A two-helix minibinder against a CinA C-terminal domain

A methionine sits on one of this target's helices, its long, flexible side chain leading into a hydrophobic strip of isoleucine, valine and leucine. Loops flank the strip, and a neighbouring helix adds a glutamate. The target is a CinA C-terminal domain-containing protein from Mycobacteriales, possibly just one domain of it, and the binder is a 63-residue minibinder. Every structure and every effect on binding described here comes from computation, not experiment.

Target sequence: MARLLAARVVDVLGERSETVAFCESLTAGLASATLADIPGASRVLKGGFVTYATESKASVAGVPADVLATEGPVAASTAEAMAGGVREAFGSTFGVSLTGVAGPEPQDGHPVGEVFVAVSGPRGCVAKPASMGEIVEVLGSVGGSFSQIKIGSEDTVGLSGSRAEIRLQSVIVAYSRLLQAVG

Starting binder: SLEEILRILGILARYAHKYERKARETSDPEERARYERLYRIARNLFGIAFRIFLEELEREARQ

Predicted complex (target, then binder):
């Protein structure tokens, strides 16, 4: 699944001579590595940060200290700053951030599966929580025999599954939103 | 089939959303506890169905 979307990202960005960098917390490099598995990725992947520890979001990605102090590591504003920071650091067309709770335990009042994904690009930054319904819609678009299943865009139910599955779903959301931002 | 598993994923996502909302909105503690249990069941089943979907997708890609 993620590899199919990664191939699409390389194809679409490569054709447009556009580039991406990732700022990854919970996914710890999985989004970058999965994209790098695709032949031709060097034309589109500029690099990334793994800001796994909260303080590294400030020191490495440039998240404002007051944002981390007030909003914490799992928030839309933090994801937005991470995406902007990595975009600026690598000079990429797009910056994509992933921060959230893979589990198995909640983090600072944030439930398992609460994940924020942001895409920063030439038209601005969109930062919002990933949802279970969003995963269904992405799987339907890639699965071949597309179903007419529609999930409301206001679905607030976060991601679900094991630690590994939540990390994988986060990558799927990141690639899908990147593709939507391109166009 | 992939289409059938995807339908199940969609149903489970809708029920997880529905029960999470009902648990937030009800004032009766027993009803809330029931909706919370149904929510957890729907979430757990979604995780299982997601894994099955990925396994089936890999299997079909190899053919």
């Amino acid at each position: 699944m993620a590899r199919l979307l990664a191939a699409r990202v390389v194809d679409v960005l490569g054709e447009r001579s556009e580039t991406v960098a990732f700022c990854e917390s919970l996914t710890a490099g999985l989004a970058s590595a999965t994209l790098a598995d695709i032949p031709g990725a060097s034309r589109v992947l500029k690099g990334g940060f793994v800001t796994y520890a909260t303080e590294s979001k400030a020191s490495v990605a440039g998240v404002p200290a007051d944002v981390l102090a007030t909003e914490g590591p799992v928030a839309a504003s933090t994801a937005e700053a991470m995406a902007g920071g990595v975009r600026e650091a690598f000079g990429s067309t797009f910056g994509v951030s992933l921060t959230g709770v893979a589990g198995p335990e909640p983090q600072d009042g944030h439930p398992v599966g609460e994940v924020f994904v942001a895409v920063s690009g030439p038209r601005g930054c969109v930062a919002k929580p990933a949802s279970m319904g969003e995963i269904v819609e992405v799987l339907g678009s890639v699965g071949g025999s597309f179903s007419q299943i529609k999930i409301g865009s206001e679905d607030t139910v976060g991601l679900s599954g094991s630690r590994a599955e939540i990390r994988l779903q986060s990558v799927i959301v990141a690639y899908s939103r990147l593709l939507q931002a391109v166009g | 089939s992939l289409e059938e598993i995807l339908r199940i994923l969609g149903i489970l996502a809708r029920y997880a959303h529905k029960y999470e909302r009902k648990a937030r909105e009800t004032s009766d503690p027993e009803e809330r506890a029931r909706y919370e249990r149904l929510y957890r069941i729907a979430r757990n089943l979604f995780g299982i169905a997601f894994r099955i979907f990925l396994e089936e997708l890999e299997r079909e890609a190899r053919q």

That methionine is the target's Met132, and the strip continues through Ile135, Val136 and Leu139. The binder's first helix lays Ala13 and Ala16 against Met132, and Leu6 against Leu139. Its second helix sets Phe46 and Phe50 on the strip, Arg43 beside the target's Ser160, and Arg51 opposite the target's Glu165. All replacements are in the binder, and each variant is built on and compared with the running best, initially the starting design.

For F46Y with F50M, predicted binding is far lower. The original phenylalanines cover the target's strip, Phe46 on Met132, Ile135 and Val136, and Phe50 on Ile135, Leu139 and the helix bearing Glu165. Tyrosine adds a hydroxyl and methionine gives up a rigid ring, either of which might spoil the fit. The variant cannot be placed reliably, however, so its contacts are unknown.

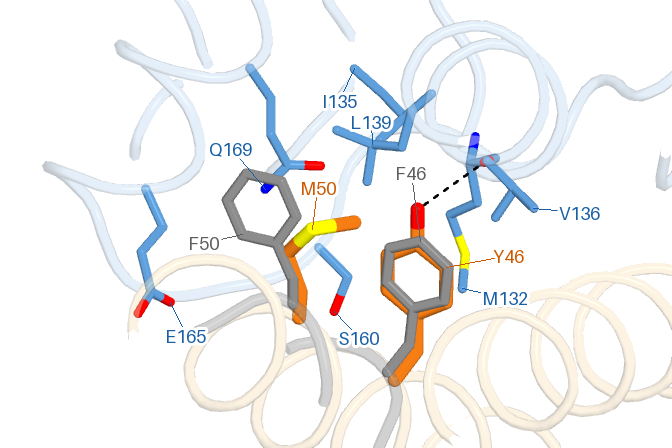
F46Y and F50M near the target's Met132, Ile135 and Leu139, with old side chains gray, new ones orange and target residues blue. In every panel, a dashed line is a polar contact in that particular model; the text goes by what most predictions agree on, which may be fewer bonds.

The binder with F46L and F50L is predicted to underperform the running best by a wide margin, again without a trustworthy bound structure. Leucine is hydrophobic but shorter than phenylalanine, which suggests that greasiness alone is insufficient and that at least one position needs the ring's reach or flat shape.

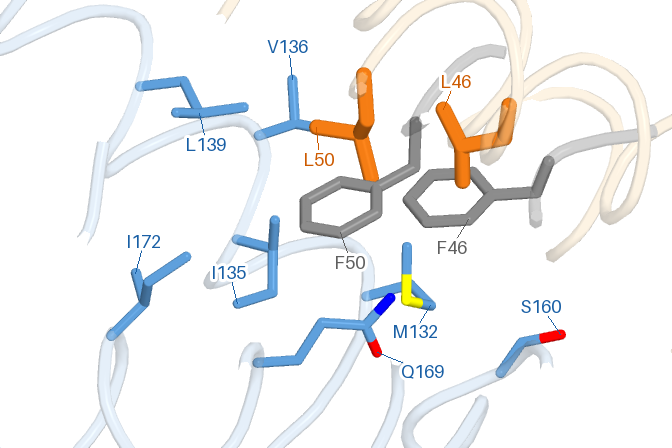
F46L and F50L beside the target's Met132, Ile135, Val136 and Leu139.

Engineered into the running best, H17A and E20Q tighten predicted binding, and both are carried forward. In the first helix, His17 hydrogen-bonds to the target's Asp155, whereas alanine only grazes that loop. Position 20 brushes the target's Val157 before and after, and the binder's Arg14 loses its packing on Ile151. The contacts do not explain the gain, though removing a negative charge near an acidic loop could help.

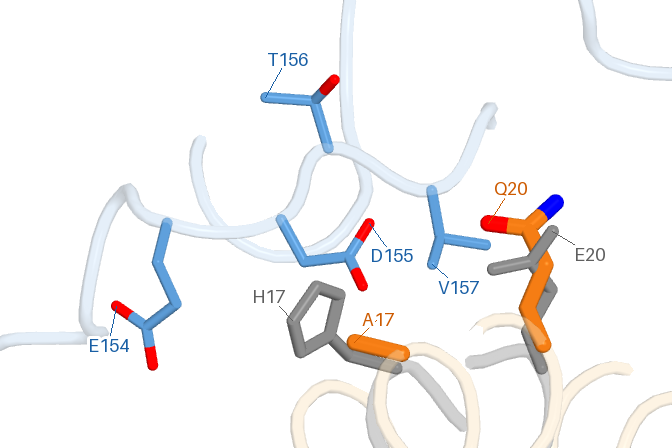
H17A and E20Q facing the target's loop from Glu154 to Val157.

Think of L9M with Q20E as neutral for predicted binding, so neither is kept. Methionine settles on the target's Leu139, which leucine hardly reaches, while the restored glutamate stays at the fringe of Thr156 and Val157. Unless the two effects cancel, charge at position 20 matters little, making H17A the likelier source of the previous gain.

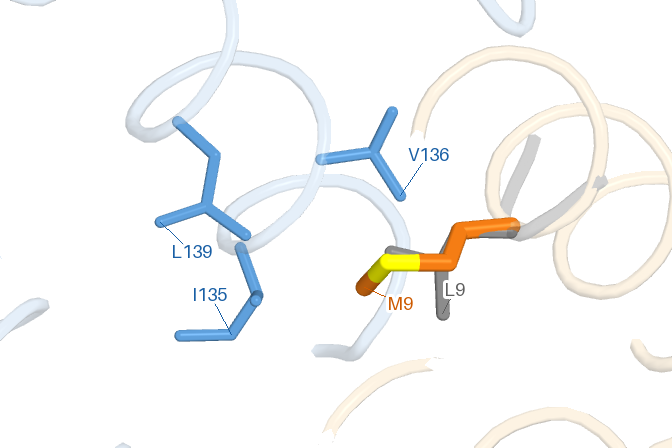
L9M beside the target's Ile135, Val136 and Leu139.

For G47A with L54M, computed binding is higher, and this becomes the running best. Like the glycine before it, Ala47 only skims the target's Ser160, Gly161 and Glu165, but alanine generally stabilizes a helix better. Further along the second helix, position 54 trades the target's Leu168 for Met1. Either replacement could be responsible.

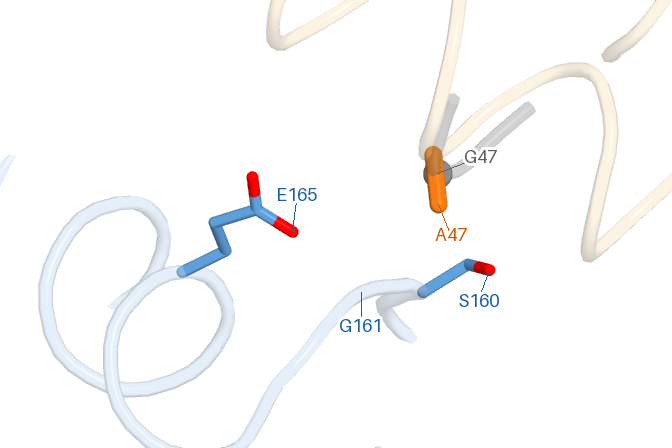
G47A opposite the target's Ser160, Gly161 and Glu165.

The binder with A17L and F50Y is predicted to underperform the running best. Leu17 presses on the target's Asp155 and Val157, putting a hydrocarbon against a carboxylate that prefers water. Tyr50 keeps most of phenylalanine's partners but loses the target's Leu168, and its hydroxyl may be awkward in these largely nonpolar surroundings. The two possible costs cannot be separated.

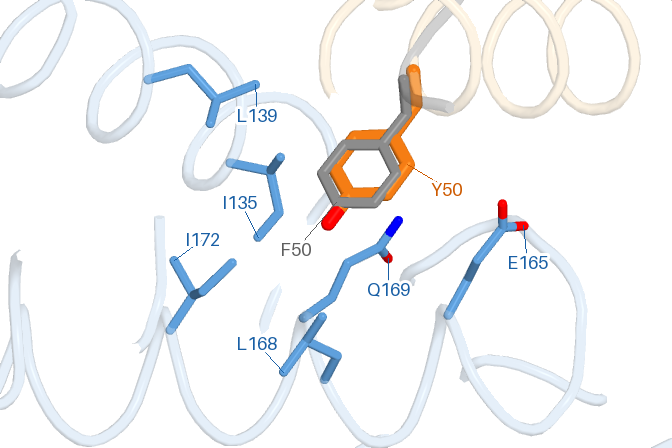
F50Y among the target's Ile135, Leu139, Glu165, Leu168 and Gln169.

Introduced together, E3Y and A47G loosen modelled binding. Tyr3, near the start of the first helix, rests on the target's Phe146, which glutamate only brushes, while position 47 keeps the same faint contacts. An added aromatic contact therefore guarantees nothing. The loss is consistent with Ala47 steadying its helix, although tyrosine may also be at fault.

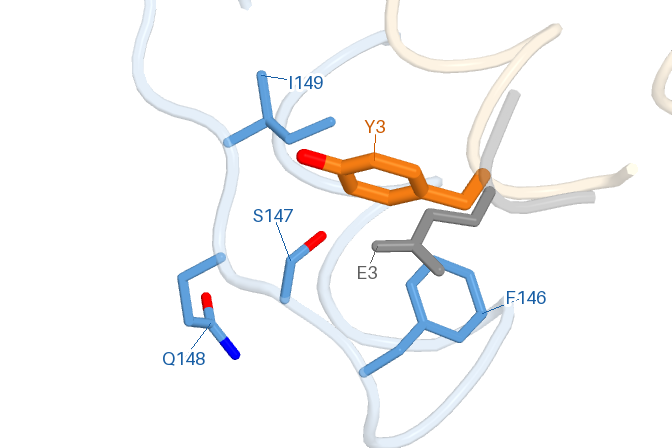
E3Y beside the target's loop from Phe146 to Ile149.

Think of G10F with R43Q as a large downgrade to predicted binding. Phe10 pushes against the target's Val136, Ile149 and Ile151, where glycine makes minimal contact and space may be short. Gln43 still lies on Met132 and Ser160 but lacks arginine's hydrogen bonds to the target's backbone at Val112, Gly158 and Leu159, and the backbone bond to Ser160 also disappears. Crowding and lost anchoring are both plausible causes.

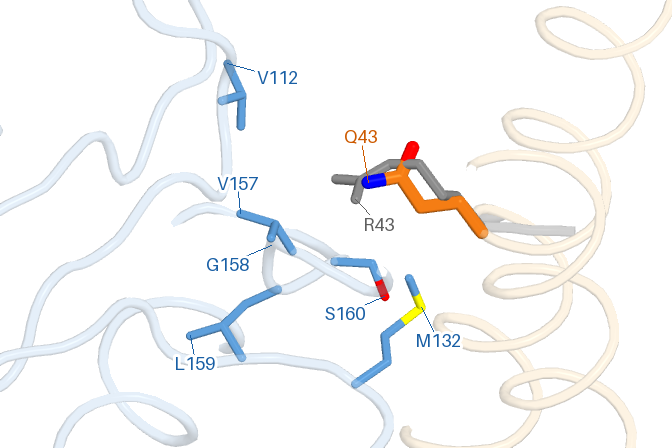
R43Q near the target's Val112, Met132 and the loop from Val157 to Ser160.

For G10A with L57F, predicted binding is higher, and both join the running best. Ala10 touches the target's Val136, Ile149 and Ile151 as lightly as glycine does, and Phe57, late in the second helix, takes over leucine's contact with the target's Met1. With the partners unchanged, a steadier first helix or broader coverage of Met1 can only be inferred.

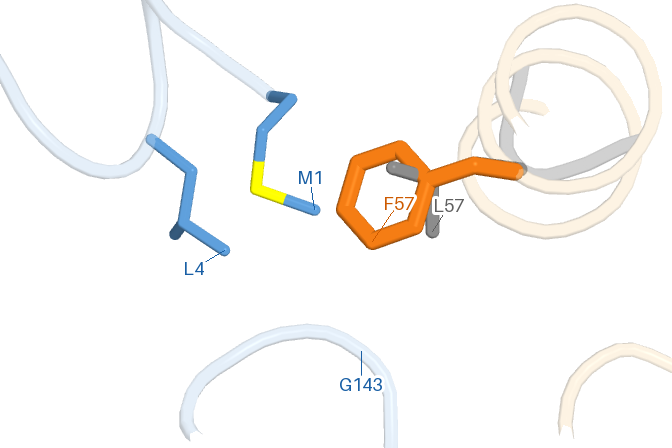
L57F beside the target's Met1, Leu4 and Gly143.

The binder with L2N and R43E is predicted to fall far short of the running best. Position 2 has no lasting target contact as leucine or asparagine, so suspicion falls on position 43. Glutamate still packs on the target's Ser160 but loses the backbone hydrogen bond to it. Its negative charge probably also suits the loop's carbonyl oxygens poorly.

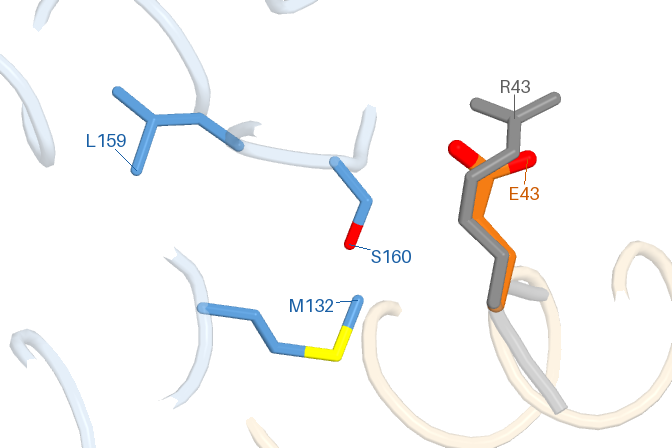
R43E beside the target's Met132, Leu159 and Ser160.

Built into the running best, R43F and R51H loosen predicted binding. Phe43 retains the backbone bond to the target's Ser160 and adds packing on Met132 and Leu159. His51 hydrogen-bonds to the target's Glu165 in place of arginine's salt bridge, and contacts along the first helix reshuffle. The new packing apparently cannot make up for giving up these two positive side chains.

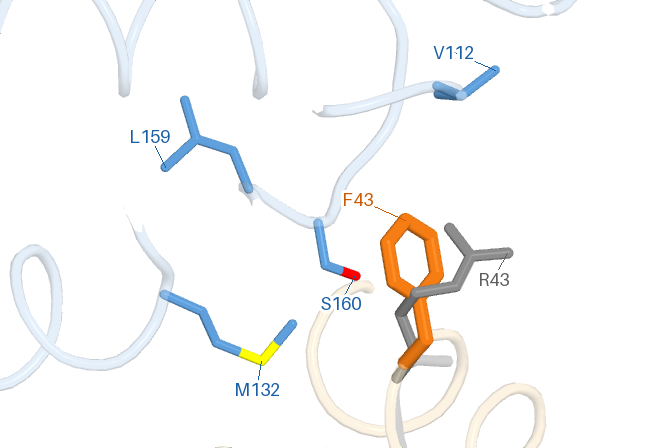
R43F near the target's Val112, Met132, Leu159 and Ser160.

Think of R7Q with L9M as a neutral change in computed binding, and the running best stays. Arg7 has no steady partner by this stage, and glutamine merely grazes the target's Ser147 and Ile149. Met9 again reaches Leu139 without evident benefit, so both positions look tolerant.

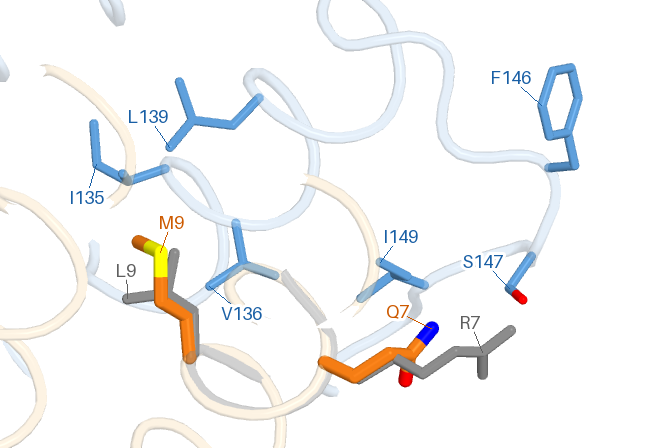
R7Q and L9M near the target's Val136, Leu139, Ser147 and Ile149.

For L2M with A10G, predicted binding is steady, and neither is adopted. Met2 finds the target's Phe146, which leucine does not hold. Gly10 keeps alanine's light contacts, while the binder's Arg14 lets go of Lys150 and Ile151. This hints that L57F mattered more than G10A in their shared gain, although Met2 could be masking a loss.

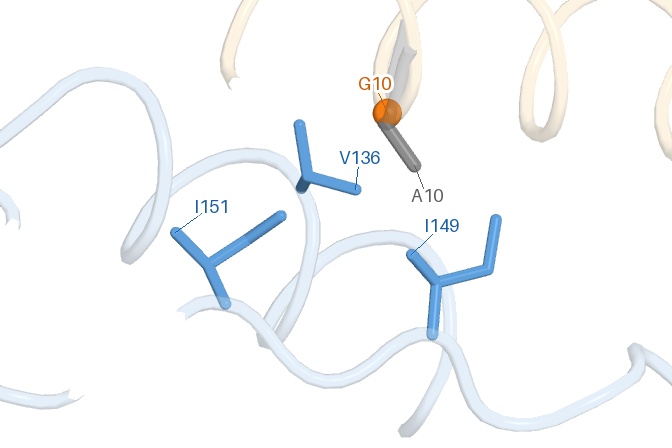
A10G facing the target's Val136, Ile149 and Ile151.

The binder with L12V and A47F is predicted to underperform the running best badly. Val12 loses leucine's slight touch on the target's Met132, and its branched shape is less comfortable in a helix. Phe47 presses against the target's Gly161, Ser162 and Glu165. A ring may simply be too large where the second helix passes this loop.

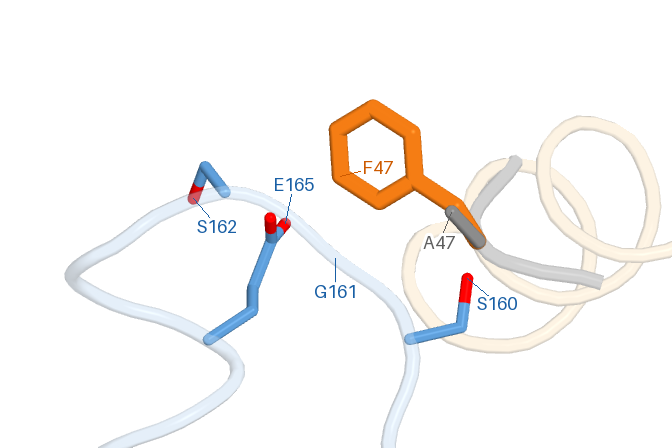
A47F against the target's Ser160, Gly161, Ser162 and Glu165.

Engineered into the running best, L6F and E58N loosen modelled binding. Phe6 keeps leucine's contacts with the target's Leu139, Gly140 and Ile149 and extends to Val136 and Phe146. Position 58 hardly touches the target's Met1 either way. The contacts offer no clear explanation, though the ring may fit poorly or asparagine may weaken the helix.

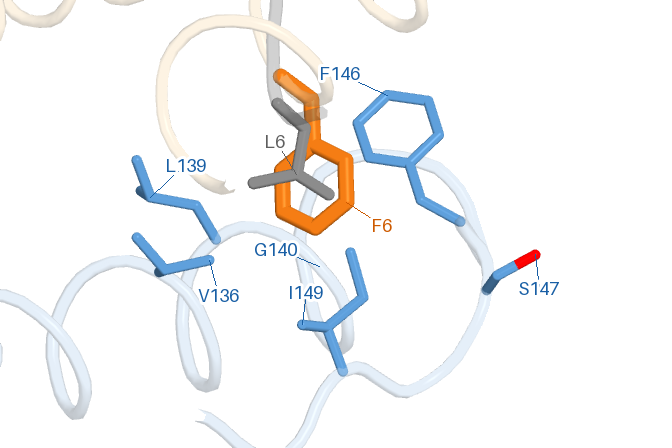
L6F among the target's Val136, Leu139, Gly140, Phe146 and Ile149.

Think of N44G with F46N as a major downgrade to predicted binding. Gly44 loses a faint contact with the target's Ser160 and may loosen the helix. Small, polar Asn46 gives up phenylalanine's packing on Met132 and Val136, and the binder's Ala13 and Ala16 come off Met132 too. This suggests that Phe46 helps seat both helices around the methionine.

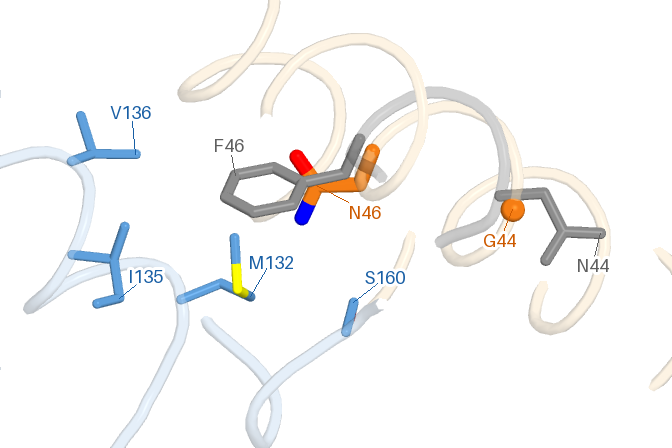
N44G and F46N near the target's Met132, Ile135, Val136 and Ser160.

For E3Q with L6H, expected binding is steady, leaving the running best unchanged. Gln3 lies on the target's Phe146, as glutamate now does. His6 gives up Ile149 but stays on Leu139 and Gly140, reaches Val136 and Phe146, and hydrogen-bonds to the backbone of Val136 and Gly140. Those bonds may repay the cost of placing a polar ring here.

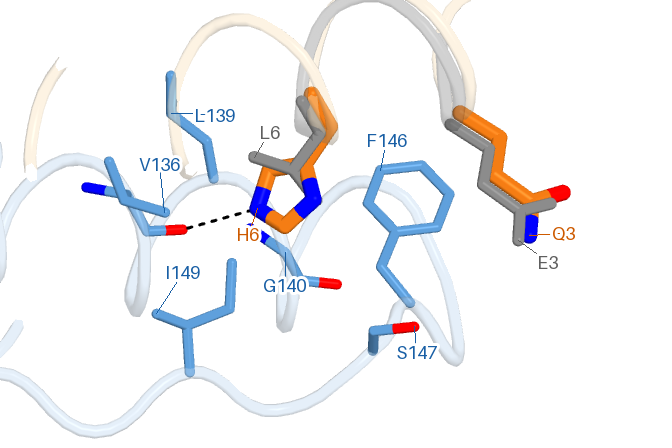
E3Q and L6H near the target's Val136, Leu139, Gly140 and Phe146.

The binder with A16G and R51D is predicted to trail the running best by a long way. Gly16 lacks the methyl group that packs on the target's Met132 and Val157, and the binder's Tyr39 also leaves Val157. Asp51 turns the salt bridge with the target's Glu165 into a close meeting of negative charges. Both changes plausibly hurt.

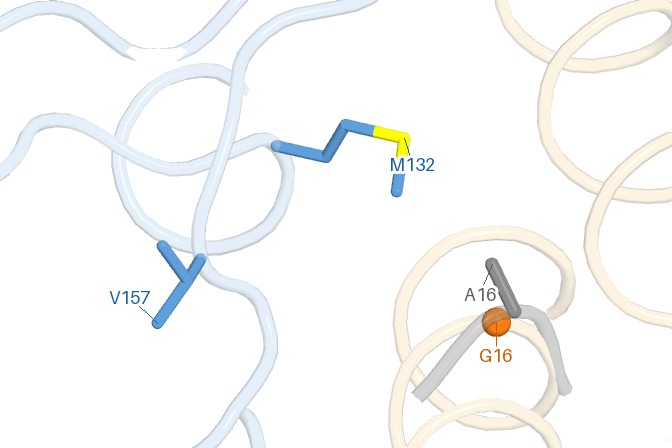
A16G beside the target's Met132 and Val157.

The best design overall carries G10A, H17A, E20Q, G47A, L54M and L57F. It is predicted to bind far better than the starting design, with a confidently modelled interface.

Final binder: SLEEILRILAILARYAAKYQRKARETSDPEERARYERLYRIARNLFAIAFRIFMEEFEREARQ

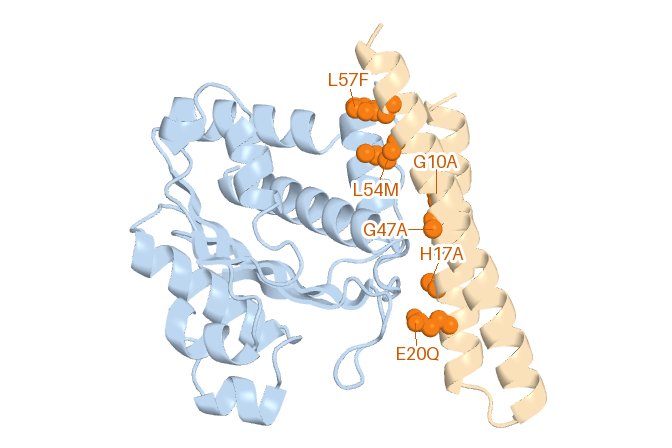
The final complex, with the target pale blue, the binder pale orange and side chains that differ from the start as orange spheres.

Because replacements come in pairs, the preferences at individual positions remain inferences. The predictions favor phenylalanines at binder positions 46 and 50, covering the target's strip from Met132 to Leu139. They favor arginine at 43 beside Ser160 and at 51 opposite Glu165. Around this core, they favor alanine at 16 against Met132 and Val157, alanine at 17 and 47, and alanine or glycine at 10. Leucine or histidine suits position 6 near Leu139, while Met54 and Phe57 cover the target's Met1.

The predictions argue against replacing the central phenylalanines, putting negative charge at 43 or 51, and placing large rings at 10 or 47. They favor keeping the aromatic core and its flanking arginines intact, with small side chains wherever the helices run close to the target.